Designing an antibody against a Pseudomonas DUF3077 protein

How does an antibody grip helices whose greasy side chains lie among charged ones? Covering nonpolar surface is favorable, but burying a charge without a partner is costly. That is the problem posed by our target, a DUF3077 domain-containing protein from Pseudomonas.

The target sequence is: MNNHDKAVHMIETEIATIPTTQFPVMAGSVCRMAVFLAHRLDAIVSTERDEYLKRIRALEMTRYVELLKGEAA

The starting antibody Fv is: VH: EVQLVQSGAEVKKPGESLKISCKGSGYSSTNDWFGWVRQMPGKGLEWMGDIILFDSYAYYSEKFKVQVTISADKSISTAYLQWSSLKASDTAMYYCARLVRTRRGIILYWGQGTLVTVSS VL: DIVMTQTPLSLSVTPGQPASISCRSSQSDVYSDGNSLLHWYLQKPGQSPQLLIYEVSNRFEGVPDRFSGSGSGTDFTLKISRVEAEDVGVYYCMQLYGGDITFGQGTKVEIK

Folding the sequences together gives this model.
């Protein structure tokens, strides 16, 4: 498995935790670190980085709001 | 009670730098999200971007991402909006907003606004 | 990008008459509970925006019962059963979903 495929696998594994986490902000931070590291190591290109950051934000914010709704109940 | 207190009005000249602040207070059970909203004179509301204090990573709308910097100091529950070089077109009211849980649901609390006037 | 389109953009109402404001979202965005973070704000002249309706249909504390919200999916409506002089201002819908925060253009409500 080349470095790109290893980076994608790691990033996707971390992203997959966001929809069910009790700690969406922390999970988002971990995902961002993985993406930035992969980009810094040239394992992904800038367009891939930017697409991941958009996905992470969407998932993090959606989960953040879900937990806030549960606390309001 | 959740509250947002913004720094005072500013009168500036083109080319000057500026940093305005928004301090949150009151009880919160989660990490704080702070958003910035611009309202140009006689115009509608525009979301500029936001920040979650936990990791201080700012998100920007495409329109604003090169025009301003959003930052935070989580030790004092404060978000900042700053310009390195103001333009006359930056004249506007700037609101901060905080996404919070209440007993009745999720709302945005708004600060009182900071009027920024940029003129030669 | 999510686009929120309000209609009408301007409304002139005789006191005591009803008013209706429509907000259409370019995407149907709902959370796991089936609900939307679709809010309505009123900005009275010279004031900051104030919350009227949160999560589509819930009146905020102190908001008169002449204000009601409804809708689902992409189509949402704010109704004022009897417009009073204090209701003058600009009404905004706002949606938050997946990190997208979008305001409608605003609807200016005036008294005839």

Every structure and outcome here is a model's prediction, untested by experiment. Numbering runs sequentially along each chain, and each round alters the baseline, the best design so far.

1. What happens with heavy-chain D55W and Y59E? The aspartate touches target S29 and pairs with R32, while the tyrosine hydrogen-bonds to R32 and lies against R57. The result is a predicted loss. The model cannot place this variant reliably, but removing two partners of target R32 is a plausible cause.

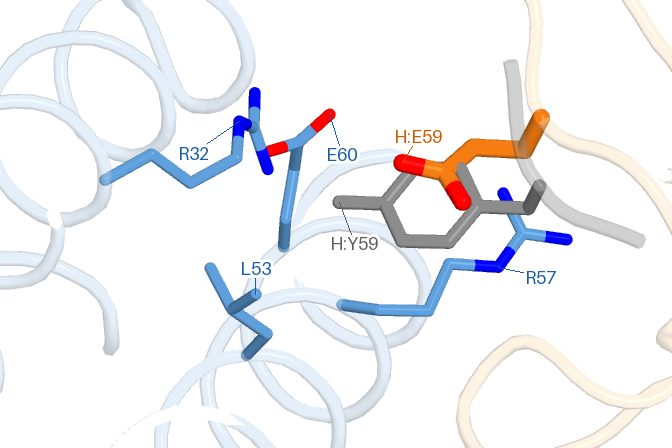
Heavy-chain Y59E is shown with target R32, L53, R57 and E60, with the old side chain gray, the new one orange and target residues blue. Each close-up shows one of several predicted models, with close polar atoms joined by dashes; the text counts only contacts that most of the models share.

2. What about heavy-chain T30Y and R101N? The threonine has no consistent contact, whereas the arginine touches target L68 and A72 and holds E71 by a salt bridge and a backbone hydrogen bond. The pair is predicted to be tolerated, and the baseline stays. The tyrosine finds no partner and the asparagine keeps only L68, so the E71 bridge seems dispensable.

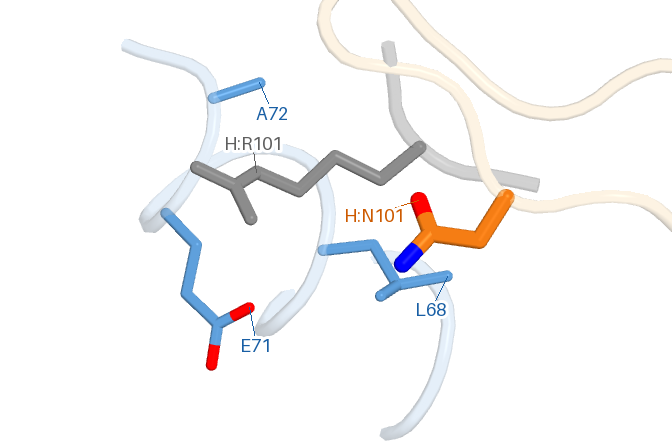
Heavy-chain R101N is shown with target L68, E71 and A72.

3. How do heavy-chain I52T and R103K fare, when the isoleucine rests on target V25 and the arginine grazes A72? Predicted binding hardly moves, and neither is kept. Threonine still reaches V25, perhaps explaining the tolerance, although the lysine has no lasting contact and heavy-chain I106 leaves target V65.

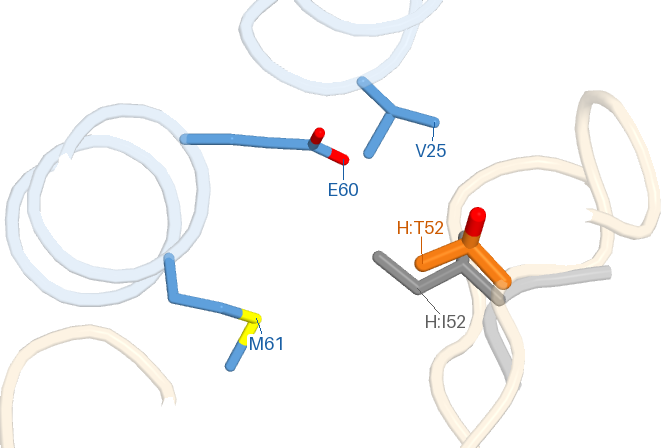
Heavy-chain I52T is shown with target V25, E60 and M61.

4. What if heavy-chain D50S, Y59L and R101T come together? They replace a salt bridge to target R57, the ring contacting R32 and R57, and the arginine beside L68, E71 and A72. A large loss is predicted, with no dependable structure. Since round 2 tolerates losing that arginine, suspicion falls on the partners of target R57.

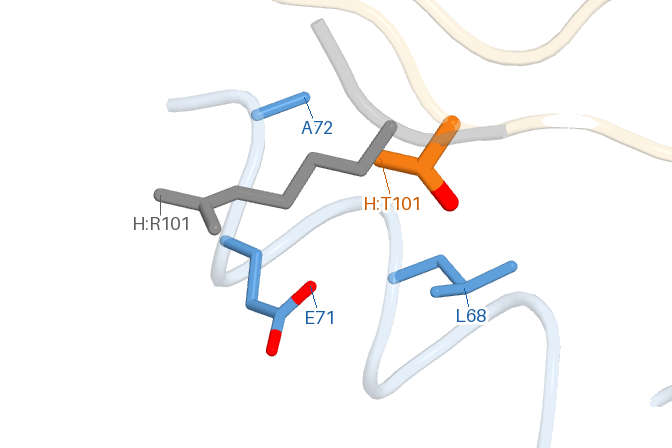
Heavy-chain R101T is shown with target L68, E71 and A72.

5. And light-chain G98D with G99L? The first glycine skims target R57, A58, M61 and T62, and the second hydrogen-bonds to R57 through its backbone. This variant is predicted to bind far worse. Its placement is uncertain, but added side chains may crowd the helix or distort a loop that relies on glycine's flexibility.

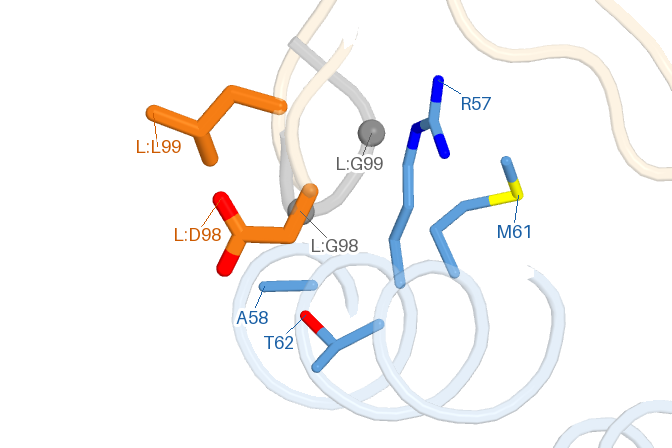
Light-chain G99L and G98D are shown with target R57, A58, M61 and T62.

6. What follows from heavy-chain Y59I and light-chain Y31R? The first tyrosine contacts target R32 and R57, and the second covers T62, V65 and K69. The combination is predicted to be severely damaging. No reliable complex emerges, though lost ring packing or a positive charge near target K69 could be responsible.

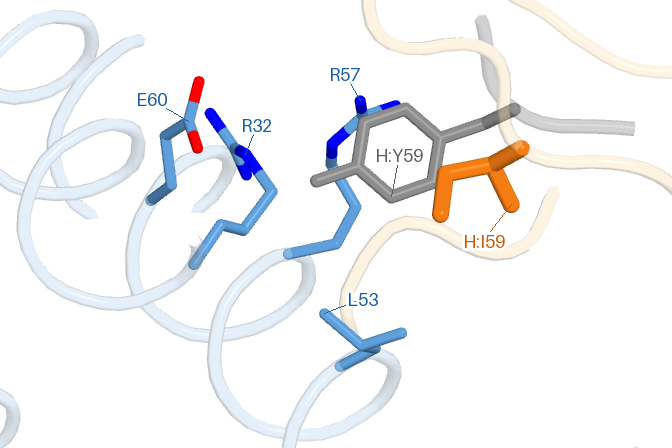
Heavy-chain Y59I is shown with target R32, L53, R57 and E60.

7. How about heavy-chain Y59E with light-chain D33Q, replacing the ring beside target R32 and R57 and a salt bridge to K69? Again the predicted loss is large, and the new contacts are unresolved. Glutamate might seem a natural partner for arginines, but it cannot supply tyrosine's flat face. Either substitution may contribute.

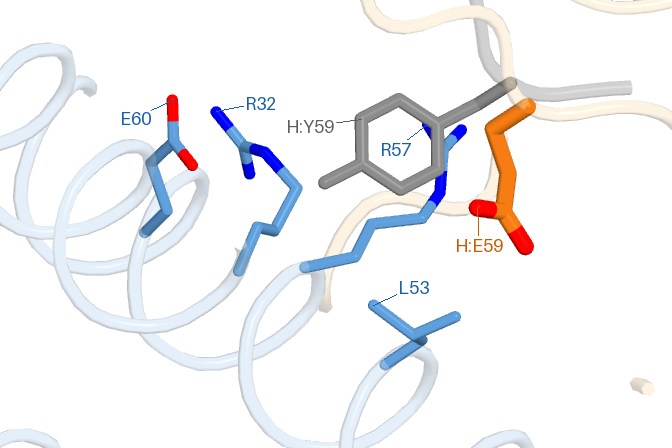
Heavy-chain Y59E is shown with target R32, L53, R57 and E60.

8. What do heavy-chain F54Y and light-chain G98E do? The phenylalanine covers target V25 and M26, and the glycine skims R57, A58, M61 and T62. Predicted binding stays level, so the baseline stands. Tyrosine keeps both contacts and adds S29, while glutamate rests on A58. An acid fits here, which hints that light-chain G99L is the trouble in round 5.

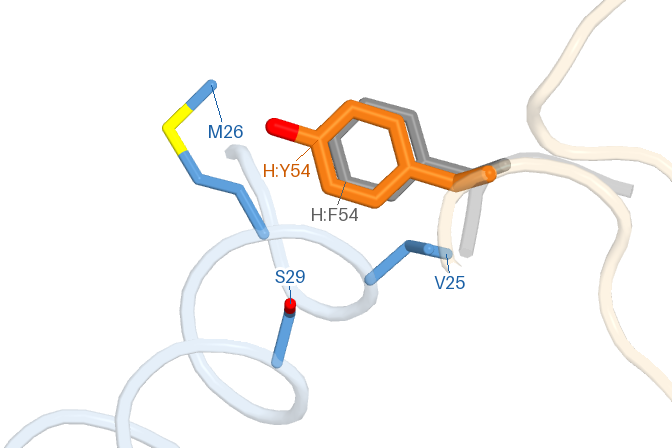
Heavy-chain F54Y is shown with target V25, M26 and S29.

9. What if heavy-chain Y59E accompanies heavy-chain R103Y? The old tyrosine engages target R32 and R57, while the arginine only brushes A72. The design is predicted to bind worse and cannot be positioned with confidence. Every replacement of heavy-chain Y59 so far accompanies a loss, implicating its ring, although it never changes alone.

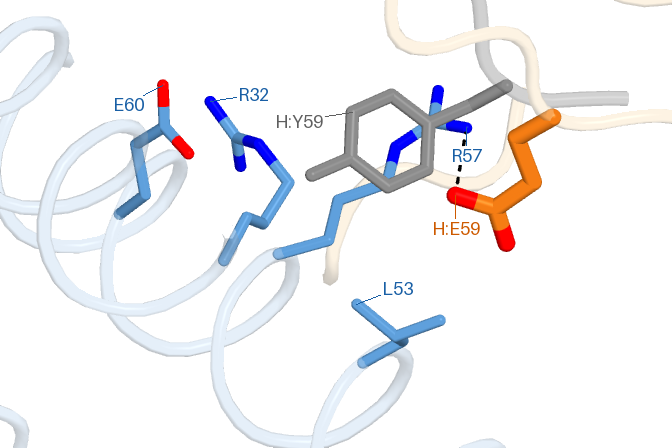
Heavy-chain Y59E is shown with target R32, L53, R57 and E60.

10. How does the interface take heavy-chain D55Y and I106F? The aspartate meets target S29 and R32, and the isoleucine lies across V65, L68 and K69. These substitutions are predicted to be damaging. Without a trustworthy structure, we can only suspect the missing R32 salt bridge, as in round 1, or excess bulk.

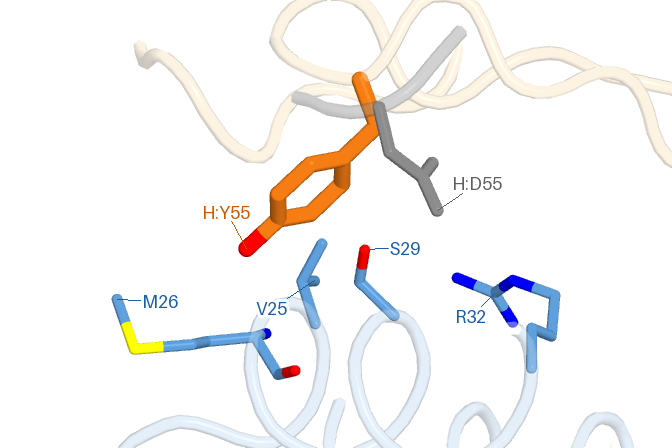
Heavy-chain D55Y, laid onto the earlier design's pose, is shown with target V25, M26, S29 and R32.

11. What comes of light-chain D29I and N35S, when the aspartate has no regular partner and the asparagine grazes target K69? This is a predicted gain, and both enter the baseline. Serine hydrogen-bonds to K69, which may help, while any effect of isoleucine seems indirect. Meanwhile, heavy-chain Y59 loses its hydrogen bond to target R32, heavy-chain I106 leaves target V65, and light-chain Y31 leaves target K69, so contacts explain the result only partly.

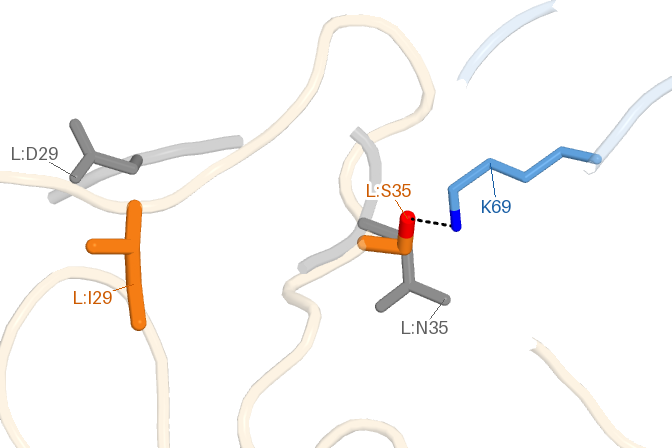
Light-chain N35S and D29I are shown with target K69.

12. What of heavy-chain F54Y, L99W and I106W? The phenylalanine now touches target V25, M26 and S29, the leucine Y64 and L68, and the isoleucine L68 and K69. Predicted binding worsens, and the baseline holds. Tyrosine preserves its contacts, but heavy-chain W99 merely brushes target M61, and heavy-chain W106 shifts to target V65 and L68. Although heavy-chain W33 gains target E60, the new tryptophans may be too bulky.

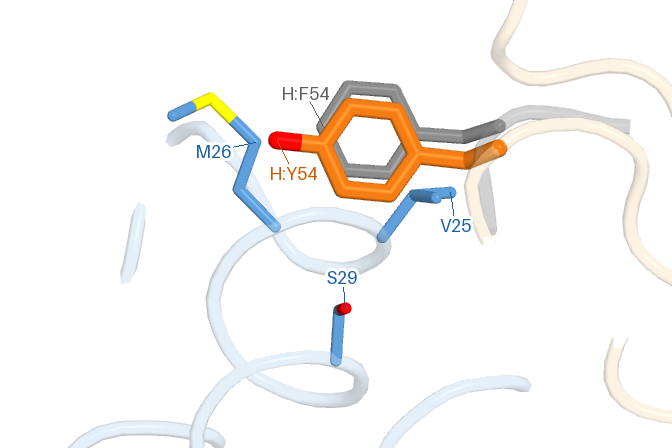
Heavy-chain F54Y is shown with target V25, M26 and S29.

13. And heavy-chain I52L with F54Y? Both old residues rest on target V25, and the phenylalanine also meets M26 and S29. The pair is predicted to be advantageous and is carried forward. Those contacts persist, while heavy-chain W33 gains target E60 and Y64. Subtle reshaping may let that tryptophan settle closer, though neither substitution can claim sole credit.

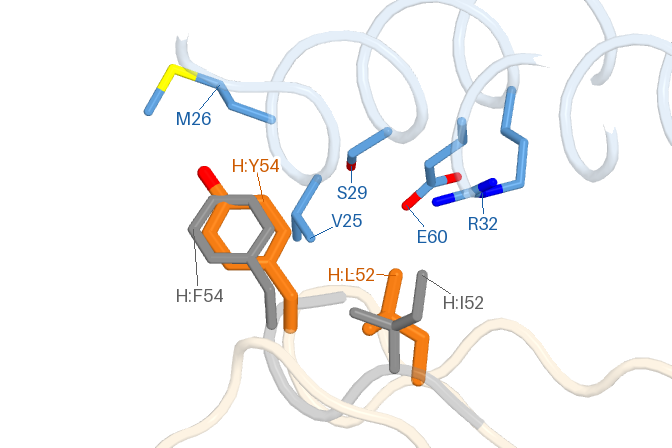
Heavy-chain F54Y and I52L are shown with target V25, M26, S29, R32 and E60.

14. Where do heavy-chain R101F and light-chain G98E lead? The arginine touches target L68 and pairs with E71, and the glycine skims A58 and T62. The variant is predicted to bind better and becomes the baseline. Phenylalanine lies against target M61, Y64 and V65, and glutamate against A58. Covering this nonpolar patch plausibly outweighs the salt bridge, though the substitutions are not separated.

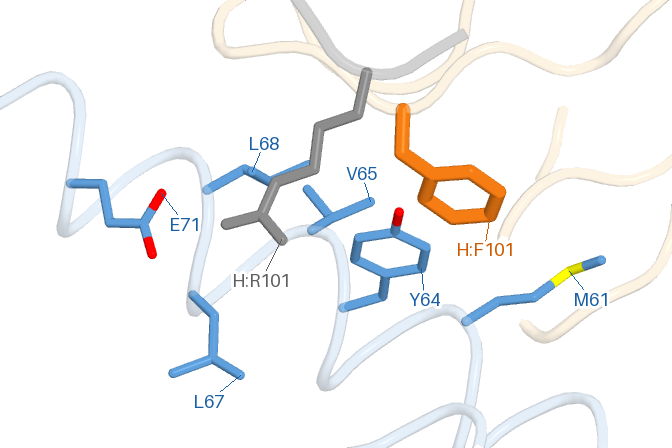
Heavy-chain R101F is shown with target M61, Y64, V65, L67, L68 and E71.

15. What happens when heavy-chain I106V joins light-chain D33N and L37V? The isoleucine rests on target V65, the aspartate pairs with K69, and the leucine just reaches V65. A gain is predicted, and all three are kept. The light-chain valine now sits against V65 as the heavy-chain valine recedes, and asparagine only grazes E66 and K69. Light-chain S32 gains a hydrogen bond to target E66, so the loop may seat better.

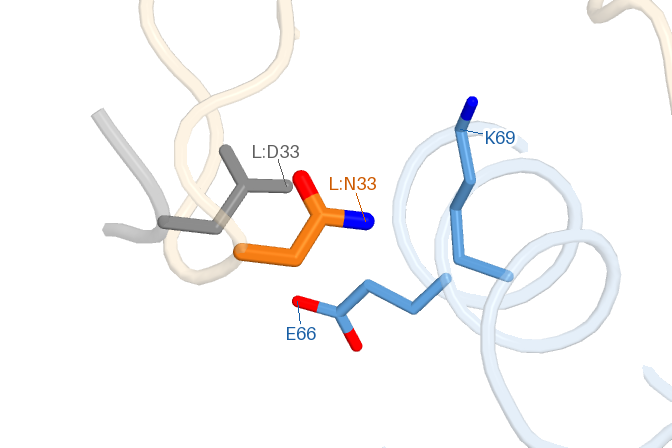
Light-chain D33N is shown with target E66 and K69.

16. How do heavy-chain Y57L and light-chain Y31S compare with the baseline? The first ring covers target R32, F36 and L53, and the second T62 and V65. They are predicted to be tolerated but are not adopted. Leucine meets R32, M33 and F36, while serine has no stable partner. Heavy-chain Y54 and F101 lose target V25 and V65, respectively, but heavy-chain W33 gains target R32 and heavy-chain Y59 gains target L53 and K54, perhaps compensating.

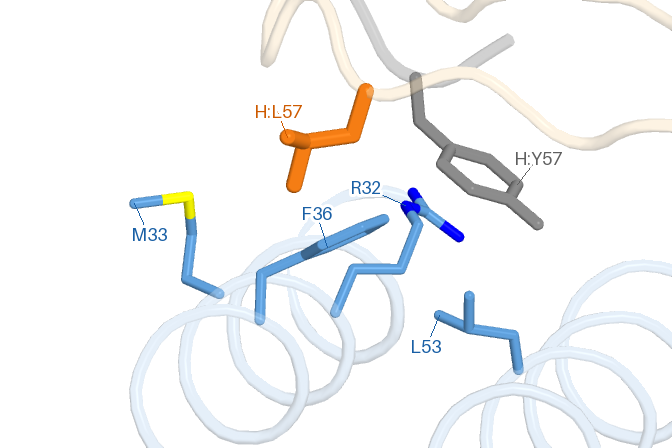
Heavy-chain Y57L is shown with target R32, M33, F36 and L53.

17. What about heavy-chain W33Y and F101R with light-chain N33D? The tryptophan spans target V25, E60, M61 and Y64, the phenylalanine covers Y64, V65 and L68, and the asparagine brushes E66 and K69. No clear change is predicted, and the baseline remains. Tyrosine hydrogen-bonds to E60 and keeps M61 and Y64, arginine keeps Y64 and L68, and aspartate grazes K69. Elsewhere, gains such as a hydrogen bond from heavy-chain D32 to target Y64 may offset losses such as light-chain E55's bridge to target K69.

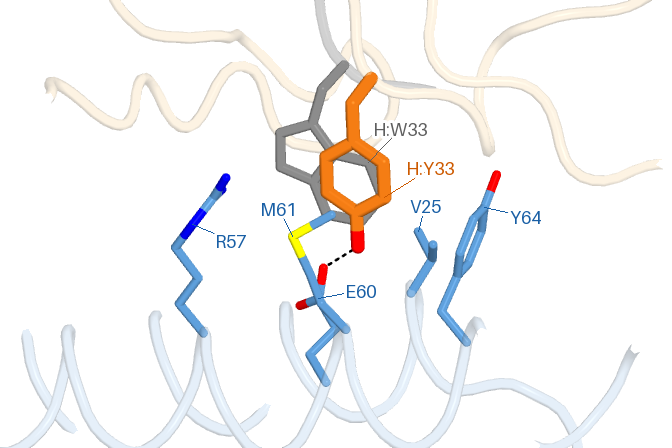
Heavy-chain W33Y is shown with target V25, R57, E60, M61 and Y64.

The best design comes from round 15, carrying heavy-chain I52L, F54Y, R101F and I106V with light-chain D29I, D33N, N35S, L37V and G98E. It is predicted to bind far better than the start, with a confidently modelled interface.

Its sequence is: VH: EVQLVQSGAEVKKPGESLKISCKGSGYSSTNDWFGWVRQMPGKGLEWMGDILLYDSYAYYSEKFKVQVTISADKSISTAYLQWSSLKASDTAMYYCARLVFTRRGVILYWGQGTLVTVSS VL: DIVMTQTPLSLSVTPGQPASISCRSSQSIVYSNGSSVLHWYLQKPGQSPQLLIYEVSNRFEGVPDRFSGSGSGTDFTLKISRVEAEDVGVYYCMQLYEGDITFGQGTKVEIK

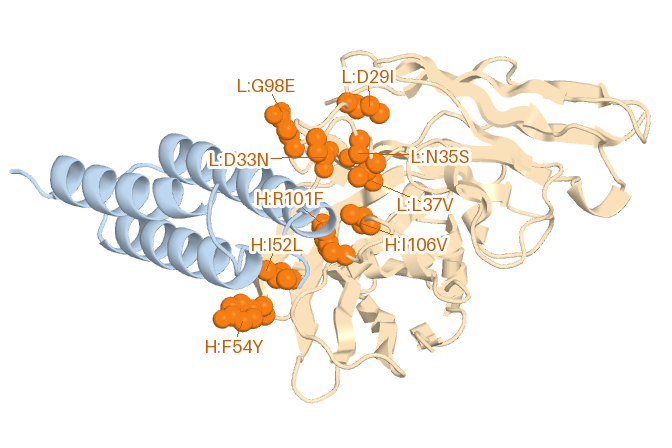
The final complex shows the target pale blue, the binder pale orange and the side chains that differ from the start as orange spheres.

So what does this target want? The predictions favor nonpolar cover for its helices: heavy-chain L52 and Y54 over target V25, and heavy-chain W33 and F101 along target M61, Y64, V65 and L68. Compact valines at light-chain 37 and heavy-chain 106 suit target V65. These preferences come from combined substitutions, and some rings appear replaceable, including those at heavy-chain 57 and 101.

Around target R32 and R57, the predictions favor keeping the acids heavy-chain D55 and D50, the ring of heavy-chain Y59 and the backbone contact of light-chain G99. Further polar contacts join light-chain S32 to target E66, light-chain E55 to target K69, and heavy-chain K65 to target D50.

They disfavor stripping the two target arginines of their partners or crowding heavy-chain 99 and 106 with large rings. The salt bridges from heavy-chain 101 and light-chain 33, by contrast, appear expendable when the surrounding fit improves.